User: The target is an acyl carrier protein from Coriobacteriia.

Target sequence: MFESVKDILEHYTEYEVREDSSLMGDLRLSSFDLAAIVAEFEDRFSITVDDRDIVNLVTVQDVIDYLEKKTR

Starting antibody Fv, numbered sequentially along each chain: VH: EVQLVQSGAEVKKPGSSVKVSCKASGGRFGLDVFSWVRQAPGQGLEWMGGYVPVFGGTNYAQKFQGRVTITADESTSTAYMELSSLRSEDTAVYYCARLLLLPPKTPRSSGGALDYWGQGTLVTVSS VL: DIQMTQSPSSLSASVGDRVTITCRASQSISSYLNWYQQKPGKAPKLLIYDASTLQSGVPSRFSGSGSGTDFTLTISSLQPEDFATYYCQQGLGFPLTFGQGTKLEIK

This is the structural model for those sequences.
Amino acid sequence: MFESVKDILEHYTEYEVREDSSLMGDLRLSSFDLAAIVAEFEDRFSITVDDRDIVNLVTVQDVIDYLEKKTR
Amino acid sequence: EVQLVQSGAEVKKPGSSVKVSCKASGGRFGLDVFSWVRQAPGQGLEWMGGYVPVFGGTNYAQKFQGRVTITADESTSTAYMELSSLRSEDTAVYYCARLLLLPPKTPRSSGGALDYWGQGTLVTVSS
Amino acid sequence: DIQMTQSPSSLSASVGDRVTITCRASQSISSYLNWYQQKPGKAPKLLIYDASTLQSGVPSRFSGSGSGTDFTLTISSLQPEDFATYYCQQGLGFPLTFGQGTKLEIK
Repeated sequence: MFESVKDILEHYTEYEVREDSSLMGDLRLSSFDLAAIVAEFEDRFSITVDDRDIVNLVTVQDVIDYLEKKTR
Repeated sequence: EVQLVQSGAEVKKPGSSVKVSCKASGGRFGLDVFSWVRQAPGQGLEWMGGYVPVFGGTNYAQKFQGRVTITADESTSTAYMELSSLRSEDTAVYYCARLLLLPPKTPRSSGGALDYWGQGTLVTVSS
Repeated sequence: DIQMTQSPSSLSASVGDRVTITCRASQSISSYLNWYQQKPGKAPKLLIYDASTLQSGVPSRFSGSGSGTDFTLTISSLQPEDFATYYCQQGLGFPLTFGQGTKLEIK
């Protein structure tokens, strides 16, 4: 899962993607970037992200945990 | 298919404000990205700003910074653009449009294409 | 801000002609260029995005090409319904910026 998430995130940030990286802080992702990233995850993993869940996704690890839950 | 339906034409006095609405249907409102574009009579297209409802993020063109406010009401799937301190030069048709975000090839803010447009709202500013 | 310059500002052509409109960016925008058609009294309509990808429902006589700073929109066989103003727009980043437009008139 981490490698799949990292593969997408690397197109949006020049900073190192680590599991403990914060999306907006460490990776410097904007709200517009995050909207595009959600669309790519939905397509790649064939899921629908609930808008209410997004507030809880602060780090790369949070994204990994969420995607694992949604794909099981 | 996203559909965008805007509020009706308005006539305003200089110094006042206008708030144009844009009701969206057929998409995911919270994660859709909305832009406002204006066109003065006989002139070209001018991007004013964009908004991401779920994140509350905005980006305003420098020319309009301080005068424009873009908001949304998720319960009604409606975006709004308010322009204050109106001048006669603000007479234009105001469009809302959905921004189709494209993956960046360099690390910078995502841009994109405007794939669905509202019908436009004529705002006339006259004394 | 990235400036977009279109040429020509206007042109006249006959039905069946091949028409080419060009757009130049003030700096490289990779393939992030979009084309719109606008008819009088109507909203713009997206024709082409990402330099060369045709939007759904757009006739195949429309095509786009280019990368970097120089882009073209081509109509291979002009039809009467193609009377309109055409705009390019850079989609690399904010603020989004448009060319000044090209008015296409049918002789």

Model: Every structure and effect here is a computed prediction, with no binding measurements behind it.

User: With heavy G30S and F55Y, would the binder hold the target more firmly?

Model: No, it is predicted to hold about as firmly, so the start remains the running best. In CDR-H1, heavy S30 adds a hydrogen bond to target D51. In CDR-H2, heavy Y55 keeps phenylalanine's contacts with target S31, L34 and I54 but loses A35.

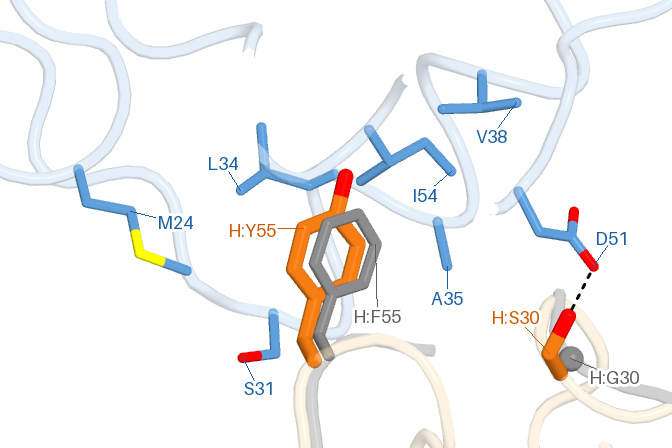
Heavy G30S and F55Y near target S31, L34, D51 and I54, with old side chains gray, new ones orange and target residues blue. These views use one predicted model apiece and draw its polar contacts as dashes; the description keeps to bonds found in a majority of the models.

User: Do heavy Y51R and light F94Y enhance binding?

Model: No, predicted binding is essentially unaltered, and neither is kept. Heavy 51 only grazes target F32 either way, while light 94, in CDR-L3, still rests an aromatic ring against it. Small gains nearby accompany a lost backbone hydrogen bond from heavy S110 to target D33.

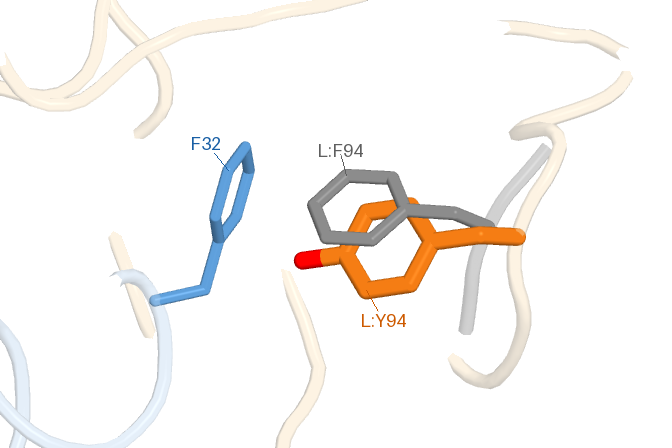
Light F94Y beside target F32.

User: What happens with heavy L31Y, G57W and L101W?

Model: Predicted binding deteriorates sharply, and all three are dropped. Heavy L31 lay against target V38, D51 and I54, heavy G57 skimmed S31 and F32, and heavy L101 covered A35 and A36. Three larger aromatics may crowd the interface, but the variant cannot be placed reliably enough to tell.

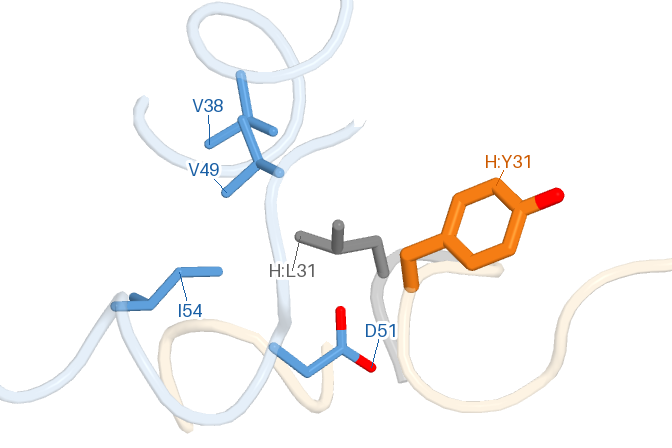
Heavy L31Y, laid onto the earlier design's pose, near target V38, D51 and I54.

User: Would heavy L101G and P104I, both in CDR-H3, make it lose grip?

Model: Yes, its modelled grip loosens, so the running best stands. Glycine leaves heavy 101 without a side chain to cover target A35 and A36. Heavy I104 keeps target Y12 and trades H11 for F32. Swapping a proline and adding a glycine may also make the loop floppier.

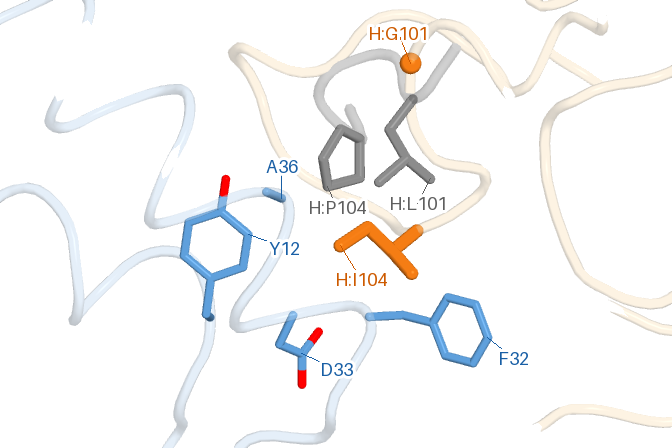
Heavy L101G and P104I near target Y12, F32 and A36, with the old binder laid onto the new pose.

User: Would it hold more firmly with heavy R28I and T58A?

Model: No, far less firmly in the prediction, and both are discarded. Heavy R28 formed salt bridges with target E42 and D51 and a hydrogen bond to the V49 backbone. Isoleucine can do neither and merely brushes target T48. Heavy 58 hardly meets target F32 either way, making the arginine's loss the likelier cause.

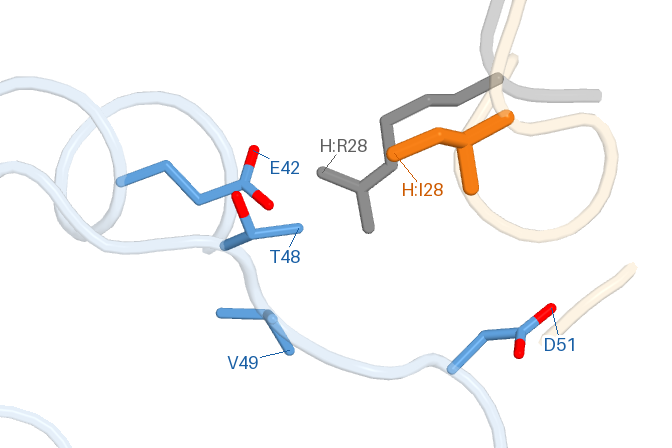
Heavy R28I near target E42, T48, V49 and D51.

User: Does the heavy V52L and F55W variant enhance binding?

Model: No, it greatly reduces predicted binding and is set aside. Heavy L52 keeps target S31 and F32 and adds A35, while heavy W55 touches the same residues as before. Elsewhere, heavy L31 loses target V38 and heavy R108 gains a salt bridge to E14. These contacts don't explain so large a drop.

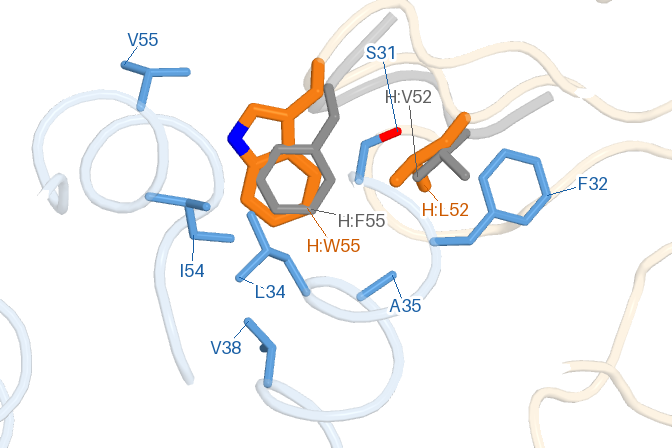
Heavy V52L and F55W beside target S31, F32, L34, A35 and I54.

User: What happens when the binder carries heavy F55Y and S110I?

Model: Predicted binding improves, and this becomes the running best. Heavy Y55 sits as in the first round. In CDR-H3, heavy I110 exchanges serine's hydrogen bonds to target D33 for close contact with Y12 and D33. Since F55Y brought no gain alongside G30S, the added nonpolar surface at heavy 110 may be responsible, though it is not tested alone.

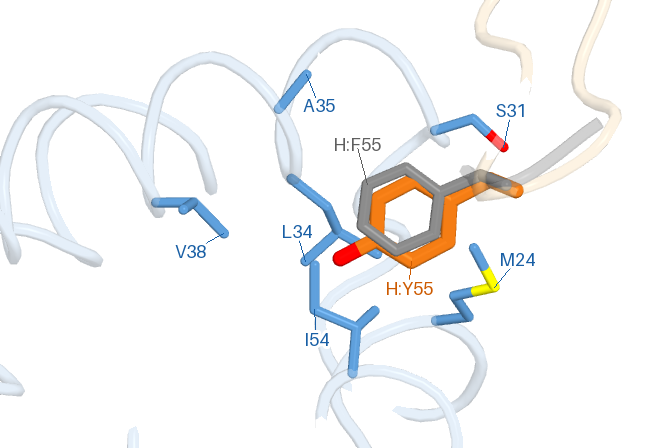
Heavy F55Y beside target M24, S31, L34 and I54.

User: Would adding heavy V54I, heavy Y55P and light F94W loosen its grip?

Model: Yes, the predicted grip loosens greatly, and none is kept. Heavy I54 still meets target D51 and I54, and light W94 still meets F32. Heavy P55 loses target I54, and proline's constrained backbone could distort CDR-H2, though the other mutations may share the blame.

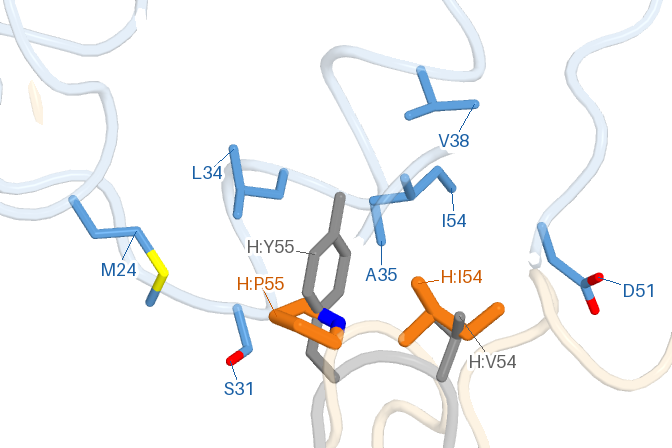
Heavy V54I and Y55P near target S31, L34, D51 and I54.

User: Would it hold more firmly with heavy L31R, K105E and R108G?

Model: Yes, it is predicted to, and all three join the running best. Heavy 31 leaves target V38, D51 and I54 to lie along A39 and E42, forming a salt bridge with E42. In CDR-H3, heavy 105 stays clear of the target, and heavy 108 shifts from grazing target H11 to grazing Y12. Another arginine plausibly suits this acidic patch, but its contribution is not isolated.

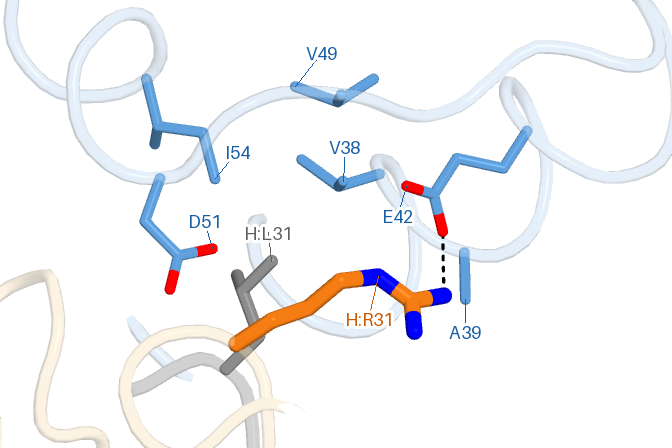
Heavy L31R near target V38, A39, E42 and D51.

User: Do heavy R31G, G57D and N59I enhance binding?

Model: No, they reduce predicted binding and are dropped. Heavy G31 gives up the salt bridge to target E42 for a backbone hydrogen bond to D51. Heavy D57 gains a hydrogen bond to target S31, and heavy 59 stays against F32. The new bonds may not make up for the lost charge pair.

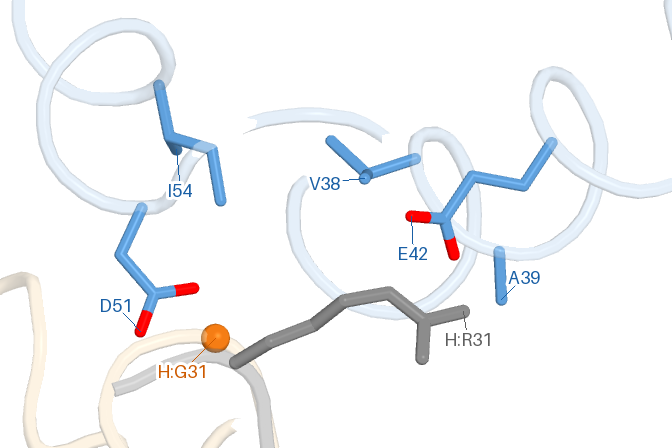
Heavy R31G near target A39, E42 and D51.

User: What happens with heavy D32L and P53V?

Model: Binding is predicted to improve, making this the running best. Neither position touches the target consistently, before or after, and heavy R31 even loses its snug contact with target A39 and E42, though the salt bridge survives. The contacts don't account for the gain, which might come from the shapes of CDR-H1 and CDR-H2.

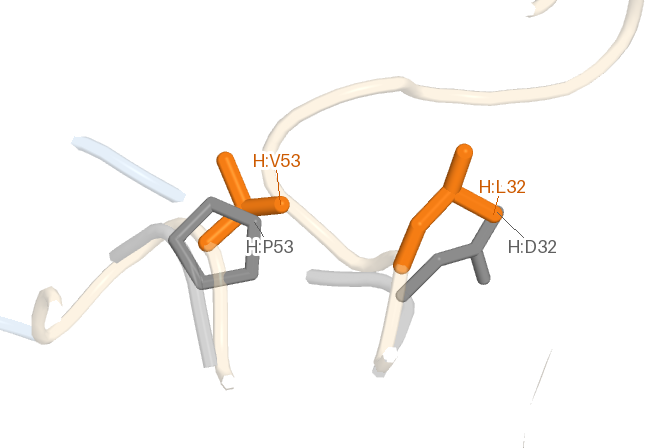
Heavy D32L and P53V, with no target residue close enough to be drawn.

User: Would a heavy G30V and G50F variant lose grip?

Model: Yes, its computed grip is far looser, so the running best stays. The glycines only skimmed the target, heavy 30 at D51 and heavy 50 at F32. Bulky replacements may lack room or strain the backbone, but no dependable binding arrangement emerges to confirm that.

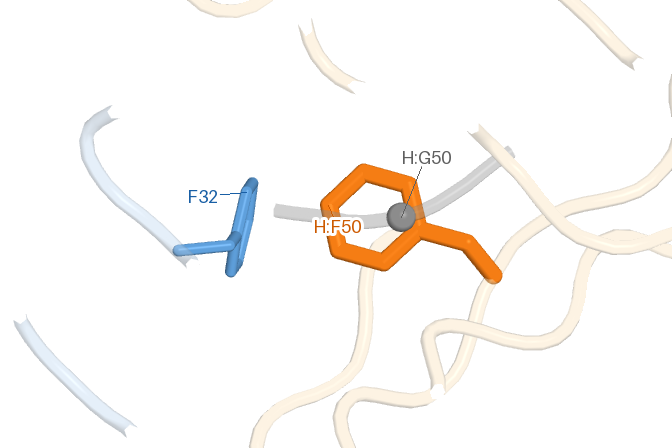
Heavy G50F near target F32.

User: Would it hold more firmly with heavy Y55G and P107V?

Model: No, less firmly according to the prediction, and neither is kept. Heavy Y55 covered target M24, S31, L34 and I54, a largely nonpolar patch that glycine leaves bare. In CDR-H3, heavy V107 retains proline's contacts with target Y12, T13 and E14, so the missing ring is the likelier cause.

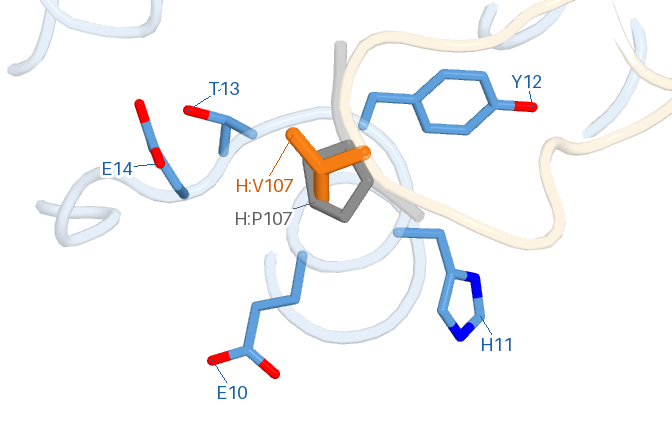
Heavy P107V beside target Y12, T13 and E14.

User: Do heavy R28Q, Y51G and T58S enhance binding?

Model: No, modelled binding falls, leaving the running best in place. Heavy Q28 hydrogen bonds to the backbone of target V49 and D51 but, being neutral, loses the salt bridge to E42. Heavy 51 and 58 remain at the fringe of target F32. Charge may matter here, although removing the tyrosine could also unsettle CDR-H2.

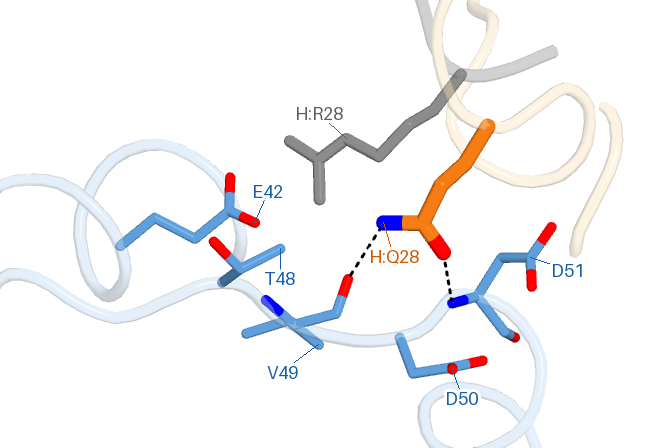
Heavy R28Q near target E42, V49 and D51.

User: What happens when it carries heavy R28Y and G30D?

Model: Predicted binding deteriorates, and both are dropped. Heavy Y28 loses arginine's bonds to target E42 and V49 and finds no lasting replacement. Heavy D30 presses a negative charge against target D51, which probably repels it.

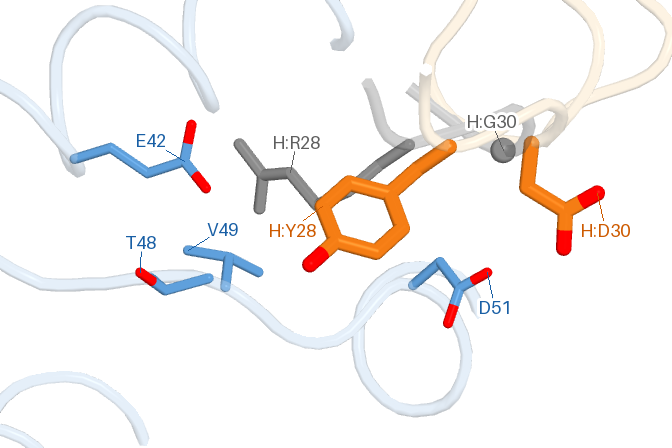
Heavy R28Y and G30D near target E42, V49 and D51.

User: Which design is best overall?

Model: The one carrying heavy L31R, D32L, P53V, F55Y, K105E, R108G and S110I. It is predicted to bind far better than the start, with a confidently modelled interface.

Final sequences: VH: EVQLVQSGAEVKKPGSSVKVSCKASGGRFGRLVFSWVRQAPGQGLEWMGGYVVVYGGTNYAQKFQGRVTITADESTSTAYMELSSLRSEDTAVYYCARLLLLPPETPGSIGGALDYWGQGTLVTVSS VL: DIQMTQSPSSLSASVGDRVTITCRASQSISSYLNWYQQKPGKAPKLLIYDASTLQSGVPSRFSGSGSGTDFTLTISSLQPEDFATYYCQQGLGFPLTFGQGTKLEIK

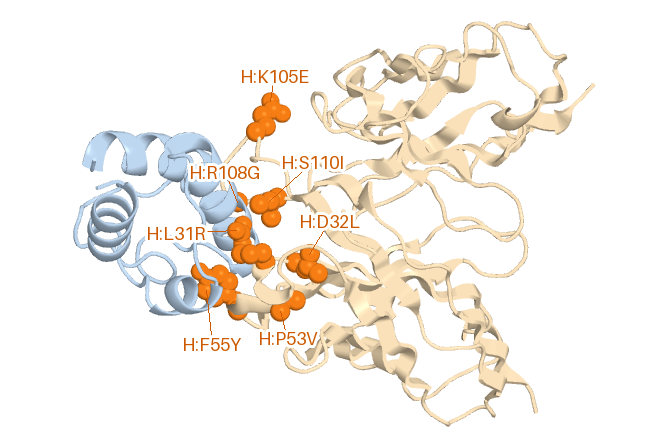
The whole final complex, with the target pale blue, the binder pale orange and side chains that differ from the start as orange spheres.

User: What does this target want from a binder?

Model: The predictions favor positive charge facing target E42, supplied by arginines at heavy 28 and 31. Every variant that replaces either arginine fares worse, though always with accompanying mutations.

They also favor a mostly nonpolar cradle for target F32, formed by heavy V33, V52, N59, L101 and I110 with light F94. Heavy 55 suits phenylalanine or tyrosine against target S31, L34 and I54, supported by heavy V54. In CDR-H3, heavy L101 covers target A35 and A36, while heavy P104, P107 and I110 gather around target Y12. Nonpolar residues at heavy 32 and 53 appear to help as a pair, without direct contact.

The predictions argue against an acid beside target D51, glycine at heavy 55 or 101, and proline or tryptophan at heavy 55. Large side chains in place of the glycines at heavy 30, 50 and 57 also look risky. Since every round combines mutations, these preferences for single positions remain inferences.